# Recognition of an LmbE family protein by a helical minibinder

An isoleucine in a loop of the target, an LmbE family protein from Sulfolobaceae, offers a binder both a branched hydrocarbon side chain and a backbone open to hydrogen bonding. Nearby helices add further isoleucines, bordered by charged residues. The binder facing this site is a 63-residue miniprotein.

Target sequence: MQKSSCMRRVLIVAPHPDDETLCCGGTIQIFKEKGYKISVIIVTDGRYGSPDDKLKGSSELIEIRRQEALRATKILGIDEVKFLNFEDSKVSEEDAENALAEFLRENDVVFSPIPFDNHPDHANIGKAVEKLYPNAYFYLIWGNTQVNWREVKFDIRKYKESKLRAINQYISQIGGLPLERFTGDYEVFWTKG

Starting binder sequence: MKIKTKNLKEAIEFIKGLSDDEQYEFYKKLKKENREAYLKMIYYRIPGRTPEEVKEIVKKYKQ

Predicted structure:
Amino acid sequence: MQKSSCMRRVLIVAPHPDDETLCCGGTIQIFKEKGYKISVIIVTDGRYGSPDDKLKGSSELIEIRRQEALRATKILGIDEVKFLNFEDSKVSEEDAENALAEFLRENDVVFSPIPFDNHPDHANIGKAVEKLYPNAYFYLIWGNTQVNWREVKFDIRKYKESKLRAINQYISQIGGLPLERFTGDYEVFWTKG
Amino acid sequence: MKIKTKNLKEAIEFIKGLSDDEQYEFYKKLKKENREAYLKMIYYRIPGRTPEEVKEIVKKYKQ
Repeated sequence: MQKSSCMRRVLIVAPHPDDETLCCGGTIQIFKEKGYKISVIIVTDGRYGSPDDKLKGSSELIEIRRQEALRATKILGIDEVKFLNFEDSKVSEEDAENALAEFLRENDVVFSPIPFDNHPDHANIGKAVEKLYPNAYFYLIWGNTQVNWREVKFDIRKYKESKLRAINQYISQIGGLPLERFTGDYEVFWTKG
Repeated sequence: MKIKTKNLKEAIEFIKGLSDDEQYEFYKKLKKENREAYLKMIYYRIPGRTPEEVKEIVKKYKQ
């Protein structure tokens, strides 16, 4: 028996704490208003992602970014957050496949980093998701990429203020995020379907 | 603004009265003007930390 009308589910796959908010902070709220249960998986601990050289690689930064992600996802109305705790910069495609397969099968809509993202963690996770869930919505954080896939835009103007509030929880990332690309009226994805 | 170990709790309670945008701008300015105070405040946001633990953590990063 299908139960899709009672339990429609969205999964956001985020390589590092903040990716879920940058890519999808407005789109999450669109799906939330449509009655979806929203889950986020944050794959790595993000320990190397700091513009402050003395924070990079520290166990303290792991804890800081975890707390920032919990604050941001709460603002966005995310129902469930899971941290897989892979070390930042150490995730292989195979690791991502093994860790994500079960979660991907249980979701009706998936958002994932695009396989062609310039950051290796994003690319490896994206390749795993493309293999296991080819009709995901794929997002780009780093670099410039050209794909022959269908572009999908979500109008997030209604949710920009709350998205910005969520972004602003990432105090440890001040000075290190390309905010110009993620504070606009639309969130852009690519899909094969 | 000088943020010392003994006033961290007061400083956090003060900024909680600000909007999220105002808090972000506060931290942005603090990071630029007083990096040590900035570090103390972000570490103190971790649940269960005492001001003394924060002081020792920040001291570690100065070396």

The loop isoleucine is I174. The binder's second helix lies against it and reaches target R165, N168 and I171. The third helix spans target D52, L55, I64, R71 and I171, while the following loop and fourth helix meet the region around target E60.

All structures here are computed, so every effect on binding is a prediction and not a measurement. Each variant makes one substitution in the parent sequence, meaning the highest-ranked design up to that point.

## I42L

I42L, in the binder's third helix, gives a predicted gain. Isoleucine contacts target I64 and I171; leucine keeps both and also reaches L55 and S172. Moving the side-chain branch outward probably suits this largely nonpolar patch, although binder Y38 loses its packing against I171, and binder R49 and K60 lose salt bridges to E63 and E60. L42 enters the parent sequence.

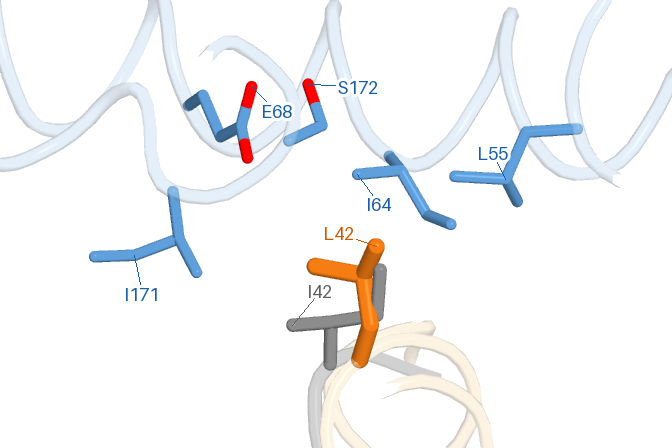
I42L beside target L55, I64, I171 and S172, with the old side chain gray, the new one orange and target residues blue. These views use one predicted model apiece and draw its polar contacts as dashes; the text counts only contacts that most of the models share.

## Y24A

With Y24A, in the second helix, predicted affinity falls steeply. The tyrosine rests against target N168 and I174, a surface that alanine's methyl group is probably too small to cover. The variant cannot be placed reliably on the target, so its own contacts are unknown.

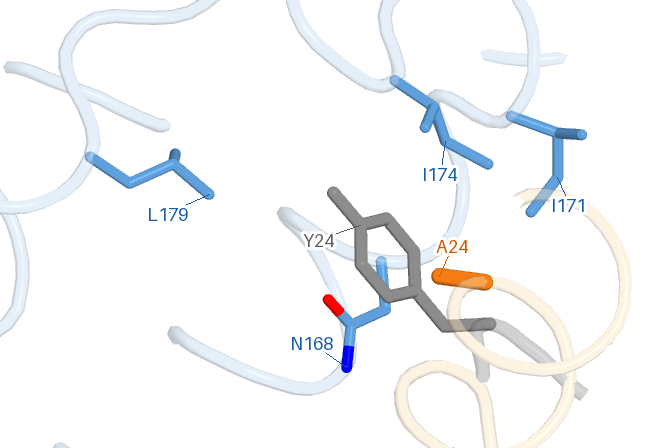
Y24A laid onto the parent's pose, near target N168, I171, I174 and L179.

## L42S

The L42S variant ranks far lower. Leucine lies among target L55, I64, I171 and S172, whereas the serine variant has no dependable bound model. A small polar side chain would presumably leave this hydrophobic space unfilled, and the parent sequence keeps L42.

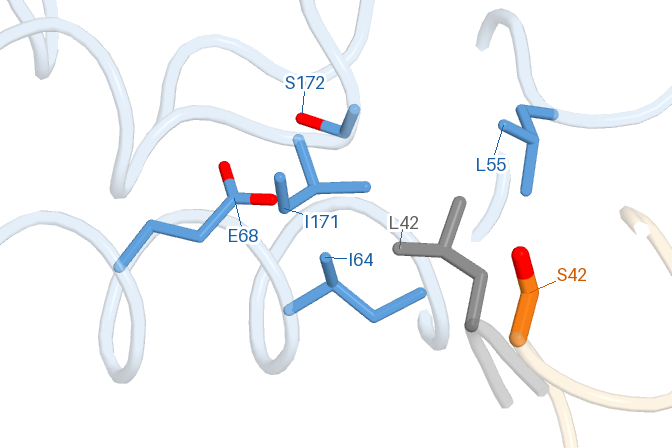
L42S laid onto the parent's pose, among target L55, I64, I171 and S172.

## K31S

K31S brings a large predicted loss. This second-helix lysine both lies against target I174 and hydrogen-bonds to its backbone, a dual role suited to a long chain tipped with an amine. Serine is probably too short to do the same, though the variant's binding arrangement is uncertain.

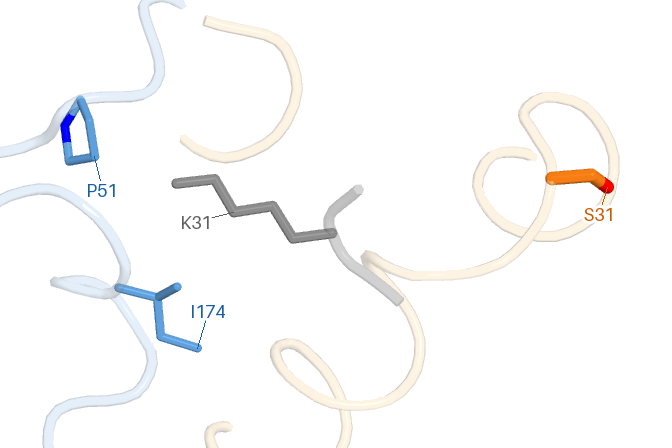
K31S laid onto the parent's pose, with target P51 and I174.

## D21K

Predicted affinity rises with D21K, in the second helix. Aspartate hydrogen-bonds to target N168, while lysine only grazes L164. The benefit may come from neighbors settling differently: binder D20 gains contact with L164 and a backbone hydrogen bond with N168, and binder Y24 bonds to the backbone of target G175. K21 is carried forward.

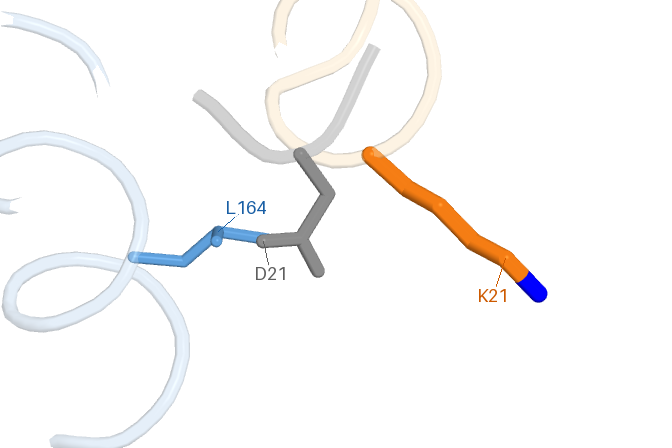
D21K near target L164, with the earlier binder laid onto the new pose.

## K28V

K28V leaves predicted affinity about the same. Both side chains touch target I174 from the second helix, which suggests that this contact needs some hydrocarbon but not lysine's charge. The parent sequence retains K28.

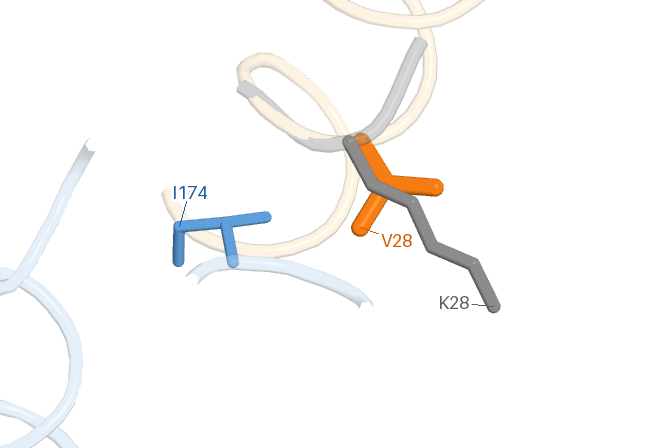
K28V beside target I174.

## Y24A with K21 present

Made in the parent sequence that carries K21, Y24A again ranks far lower. Here the tyrosine contacts target I167, I174 and L179 and hydrogen-bonds to the G175 backbone. Alanine has neither the ring nor the hydroxyl for these interactions, and modeling yields no trustworthy placement for the variant.

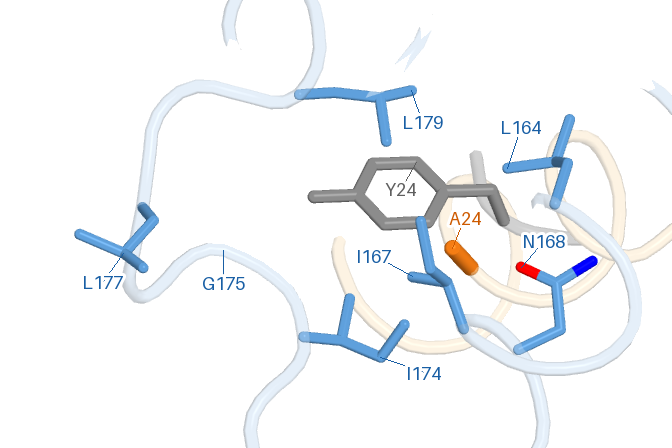
Y24A laid onto the parent's pose, near target I167, I174, G175 and L179.

## R45L

R45L, at the end of the third helix, increases predicted affinity. Arginine touches target R71 and I171 and hydrogen-bonds to Q169, but it also holds its positive charge close to that of R71. Leucine keeps only the backbone hydrogen bond to R71, so relief of repulsion plausibly outweighs the lost contacts. L45 joins the parent sequence.

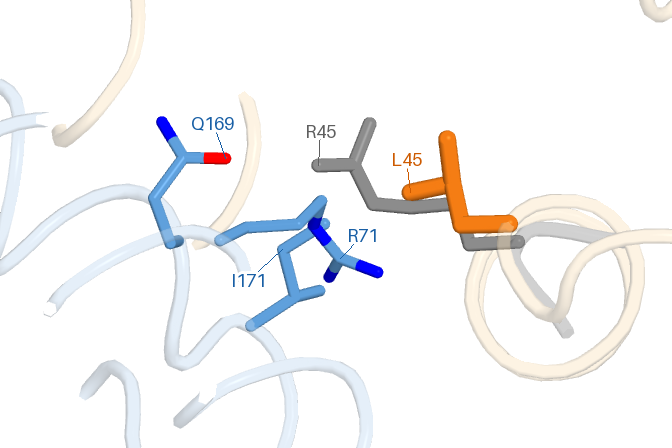
R45L with target R71, Q169 and I171.

## Y43R

A large predicted loss follows Y43R, in the third helix. Tyrosine lies against target E60 and I64; arginine stays against E60 and forms a salt bridge with it, but leaves I64. Binder Y61 also loses its contact with target K54 and its hydrogen bond to E60. The new ion pair may not repay the cost of bringing a long, charged side chain close to a nonpolar patch.

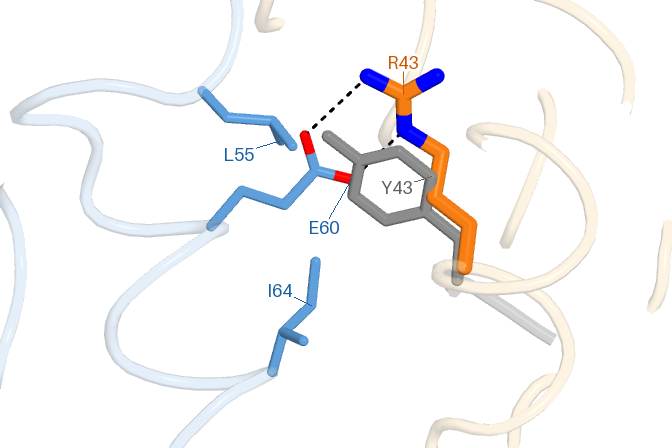
Y43R with target L55, E60 and I64.

## I46V

The I46V variant, altered in the loop after the third helix, ranks about level with the parent sequence. Valine preserves contact with target E63 and I64 but no longer reaches Q67. Meanwhile target E60 gains a salt bridge from binder R49 and loses the hydrogen bond from binder Y61. These changes may offset one another, and I46 stays.

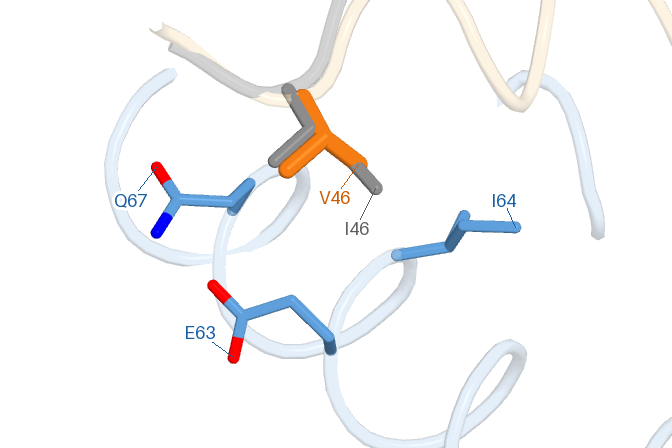
I46V beside target E63, I64 and Q67.

## D20H

Predicted affinity decreases sharply with D20H, in the second helix. Histidine retains the contact with target L164 and the backbone hydrogen bond to N168, but gives up aspartate's packing and salt bridge with R165. Binder L39 also parts from target L55. The missing negative charge opposite R165 is a likely cause.

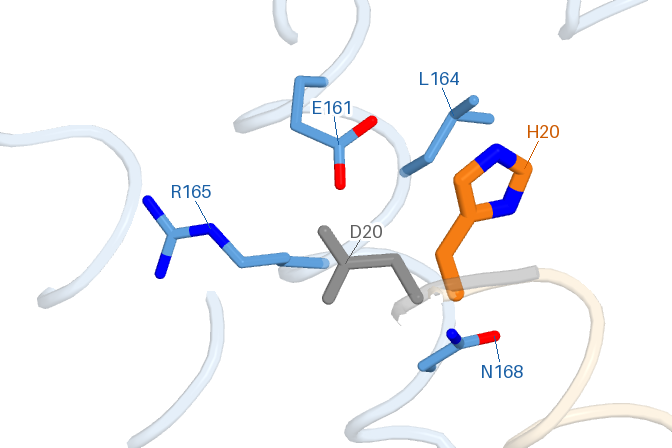
D20H among target E161, L164, R165 and N168.

## P47H

P47H, in the binder loop, ranks lower. Proline rests on target Q67, whereas histidine hydrogen-bonds to E60. Binder Y24 gains contact with I167, but binder I46 loses E63, and Y61 loses both its K54 contact and its E60 hydrogen bond. Proline's restricted backbone may help keep the loop and adjoining helix aligned with the target.

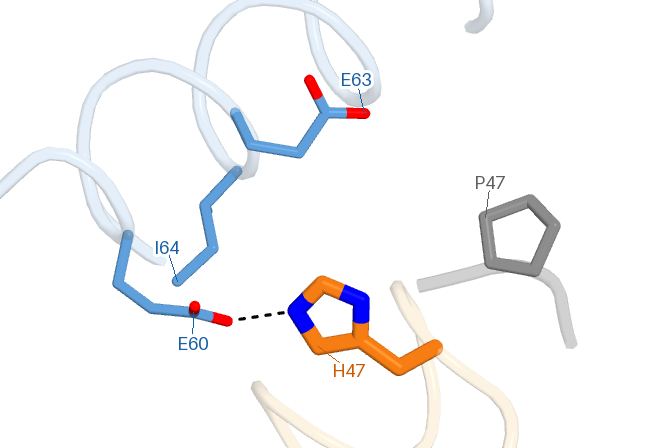
P47H near target E60, E63 and I64, with the earlier binder laid onto the new pose.

## Y24A with K21 and L45 present

In the parent sequence that also carries L45, Y24A gives a predicted loss, though a less severe one than before. Tyrosine's contacts with target I174 and L179 and its bond to the G175 backbone give way to a faint touch on N168. Binder L45 also loses its backbone hydrogen bond to R71, suggesting that removing the ring disturbs more than its immediate surroundings.

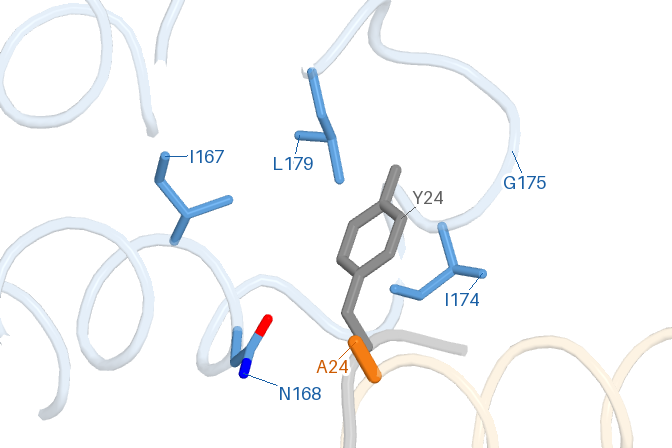
Y24A with target N168, I174, G175 and L179.

## L39H

L39H, in the third helix, makes predicted affinity fall substantially. Histidine maintains leucine's contact with target L55 and adds a hydrogen bond to D52, so the contacts alone do not explain the result. One possibility is that partly burying a polar ring costs more than the new bond returns.

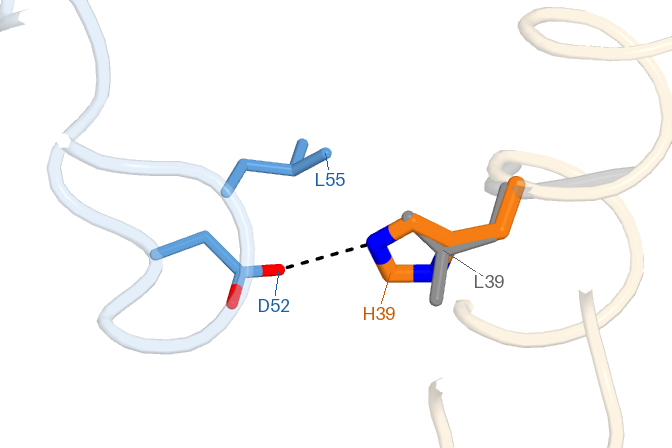
L39H beside target D52 and L55.

## Y24M

The Y24M variant ranks lower than the parent sequence. Methionine still reaches target L179 and now meets N168, but it lacks tyrosine's contact with I174 and hydrogen bond to the G175 backbone. A flexible nonpolar chain appears to replace only part of what tyrosine provides.

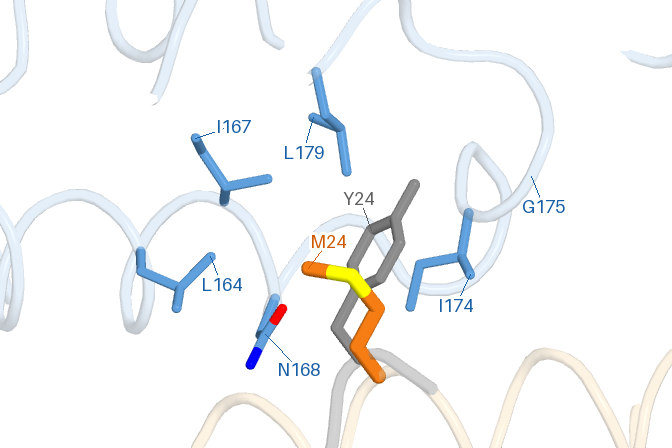
Y24M with target N168, I174, G175 and L179.

## K21E

Predicted affinity is essentially unchanged by K21E. Glutamate lies against target L164, which lysine only brushes. Because reversing the charge matters so little, the earlier predicted gain from D21K probably owes more to removing aspartate than to adding a positive charge. K21 remains.

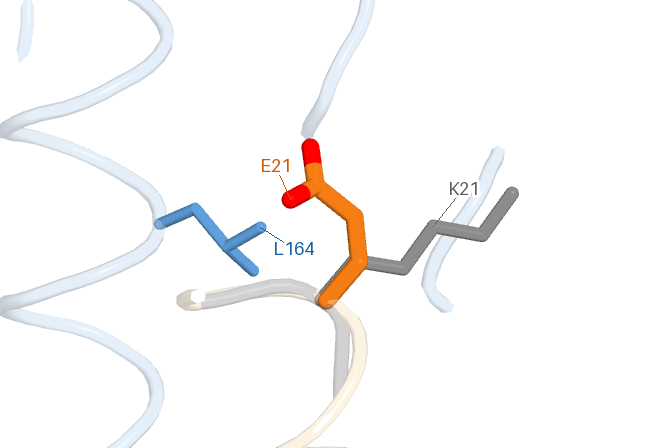
K21E beside target L164.

## Y24S

Y24S produces a large predicted loss. Serine makes only marginal contact with target N168, and tyrosine's interactions with I174, L179 and the G175 backbone disappear. A hydroxyl seems to be of little use here without the ring that carries it out to the target loop.

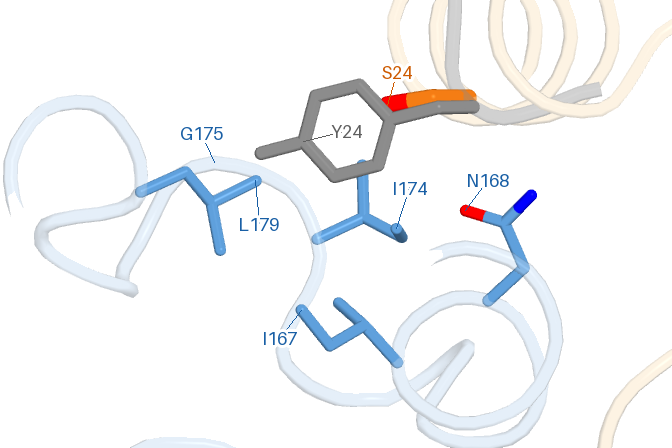
Y24S with target N168, I174, G175 and L179.

## Y43V

With Y43V, predicted affinity increases. Valine keeps tyrosine's contact with target E60 and gives up I64. Binder R49 gains a salt bridge to E60, binder I57 meets the same glutamate, and Y61 reaches target S58 while losing its hydrogen bond to E60.

Y43R also sacrifices the I64 contact and that hydrogen bond, so neither accounts for the opposite outcomes. A compact, uncharged residue may let the loop and fourth helix settle against the target in a way that longer side chains do not. V43 is adopted.

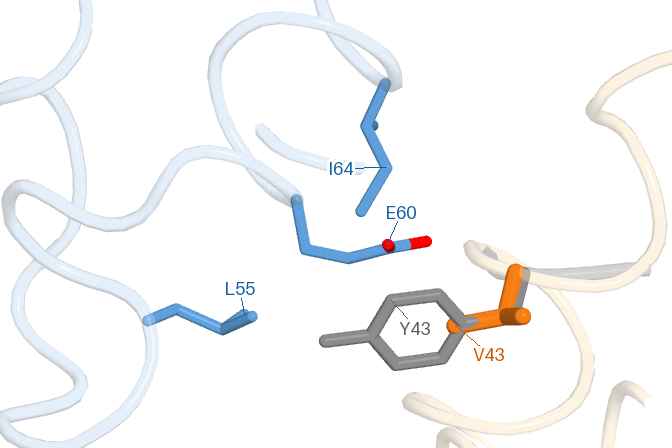
Y43V with target L55, E60 and I64.

## D21K, I42L, Y43V and R45L together

The best design of the series combines these four substitutions. It ranks far higher than the starting sequence, and its interface is modeled with confidence.

Final binder sequence: MKIKTKNLKEAIEFIKGLSDKEQYEFYKKLKKENREAYLKMLVYLIPGRTPEEVKEIVKKYKQ

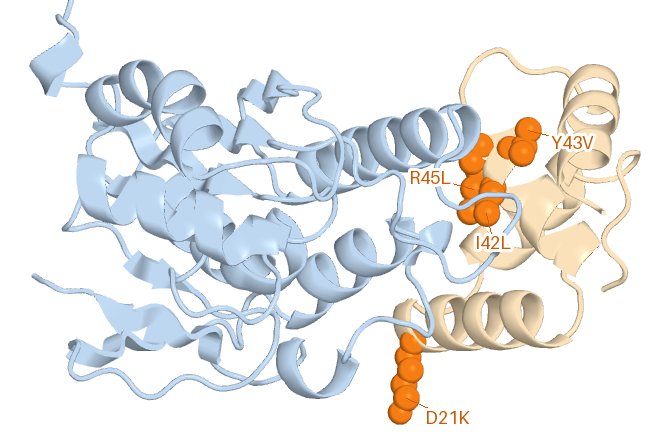
The final complex, with the target pale blue, the binder pale orange and the side chains changed by D21K, I42L, Y43V and R45L as orange spheres.

## What the target wants from a binder

Around target I174, the predictions favor side chains long enough to reach the loop backbone. Binder Y24 supplies both a ring and a hydrogen bond, and outranks alanine, serine and methionine; K31 far outranks serine. On the nonpolar patch formed by target L55, I64 and I171, leucine is preferred at binder positions 39 and 42, where the polar replacements tried bring large predicted losses.

At the charged margins, the predictions favor binder D20 opposite target R165, an uncharged leucine at position 45 beside target R71, and a compact valine at position 43 against target E60, with proline retained at loop position 47. They argue against arginine at 43 or 45 and histidine at 20, 39 or 47, even where these offer an extra hydrogen bond or salt bridge. There is more latitude at binder position 21, which accepts lysine or glutamate, and at positions 28 and 46, which both tolerate valine.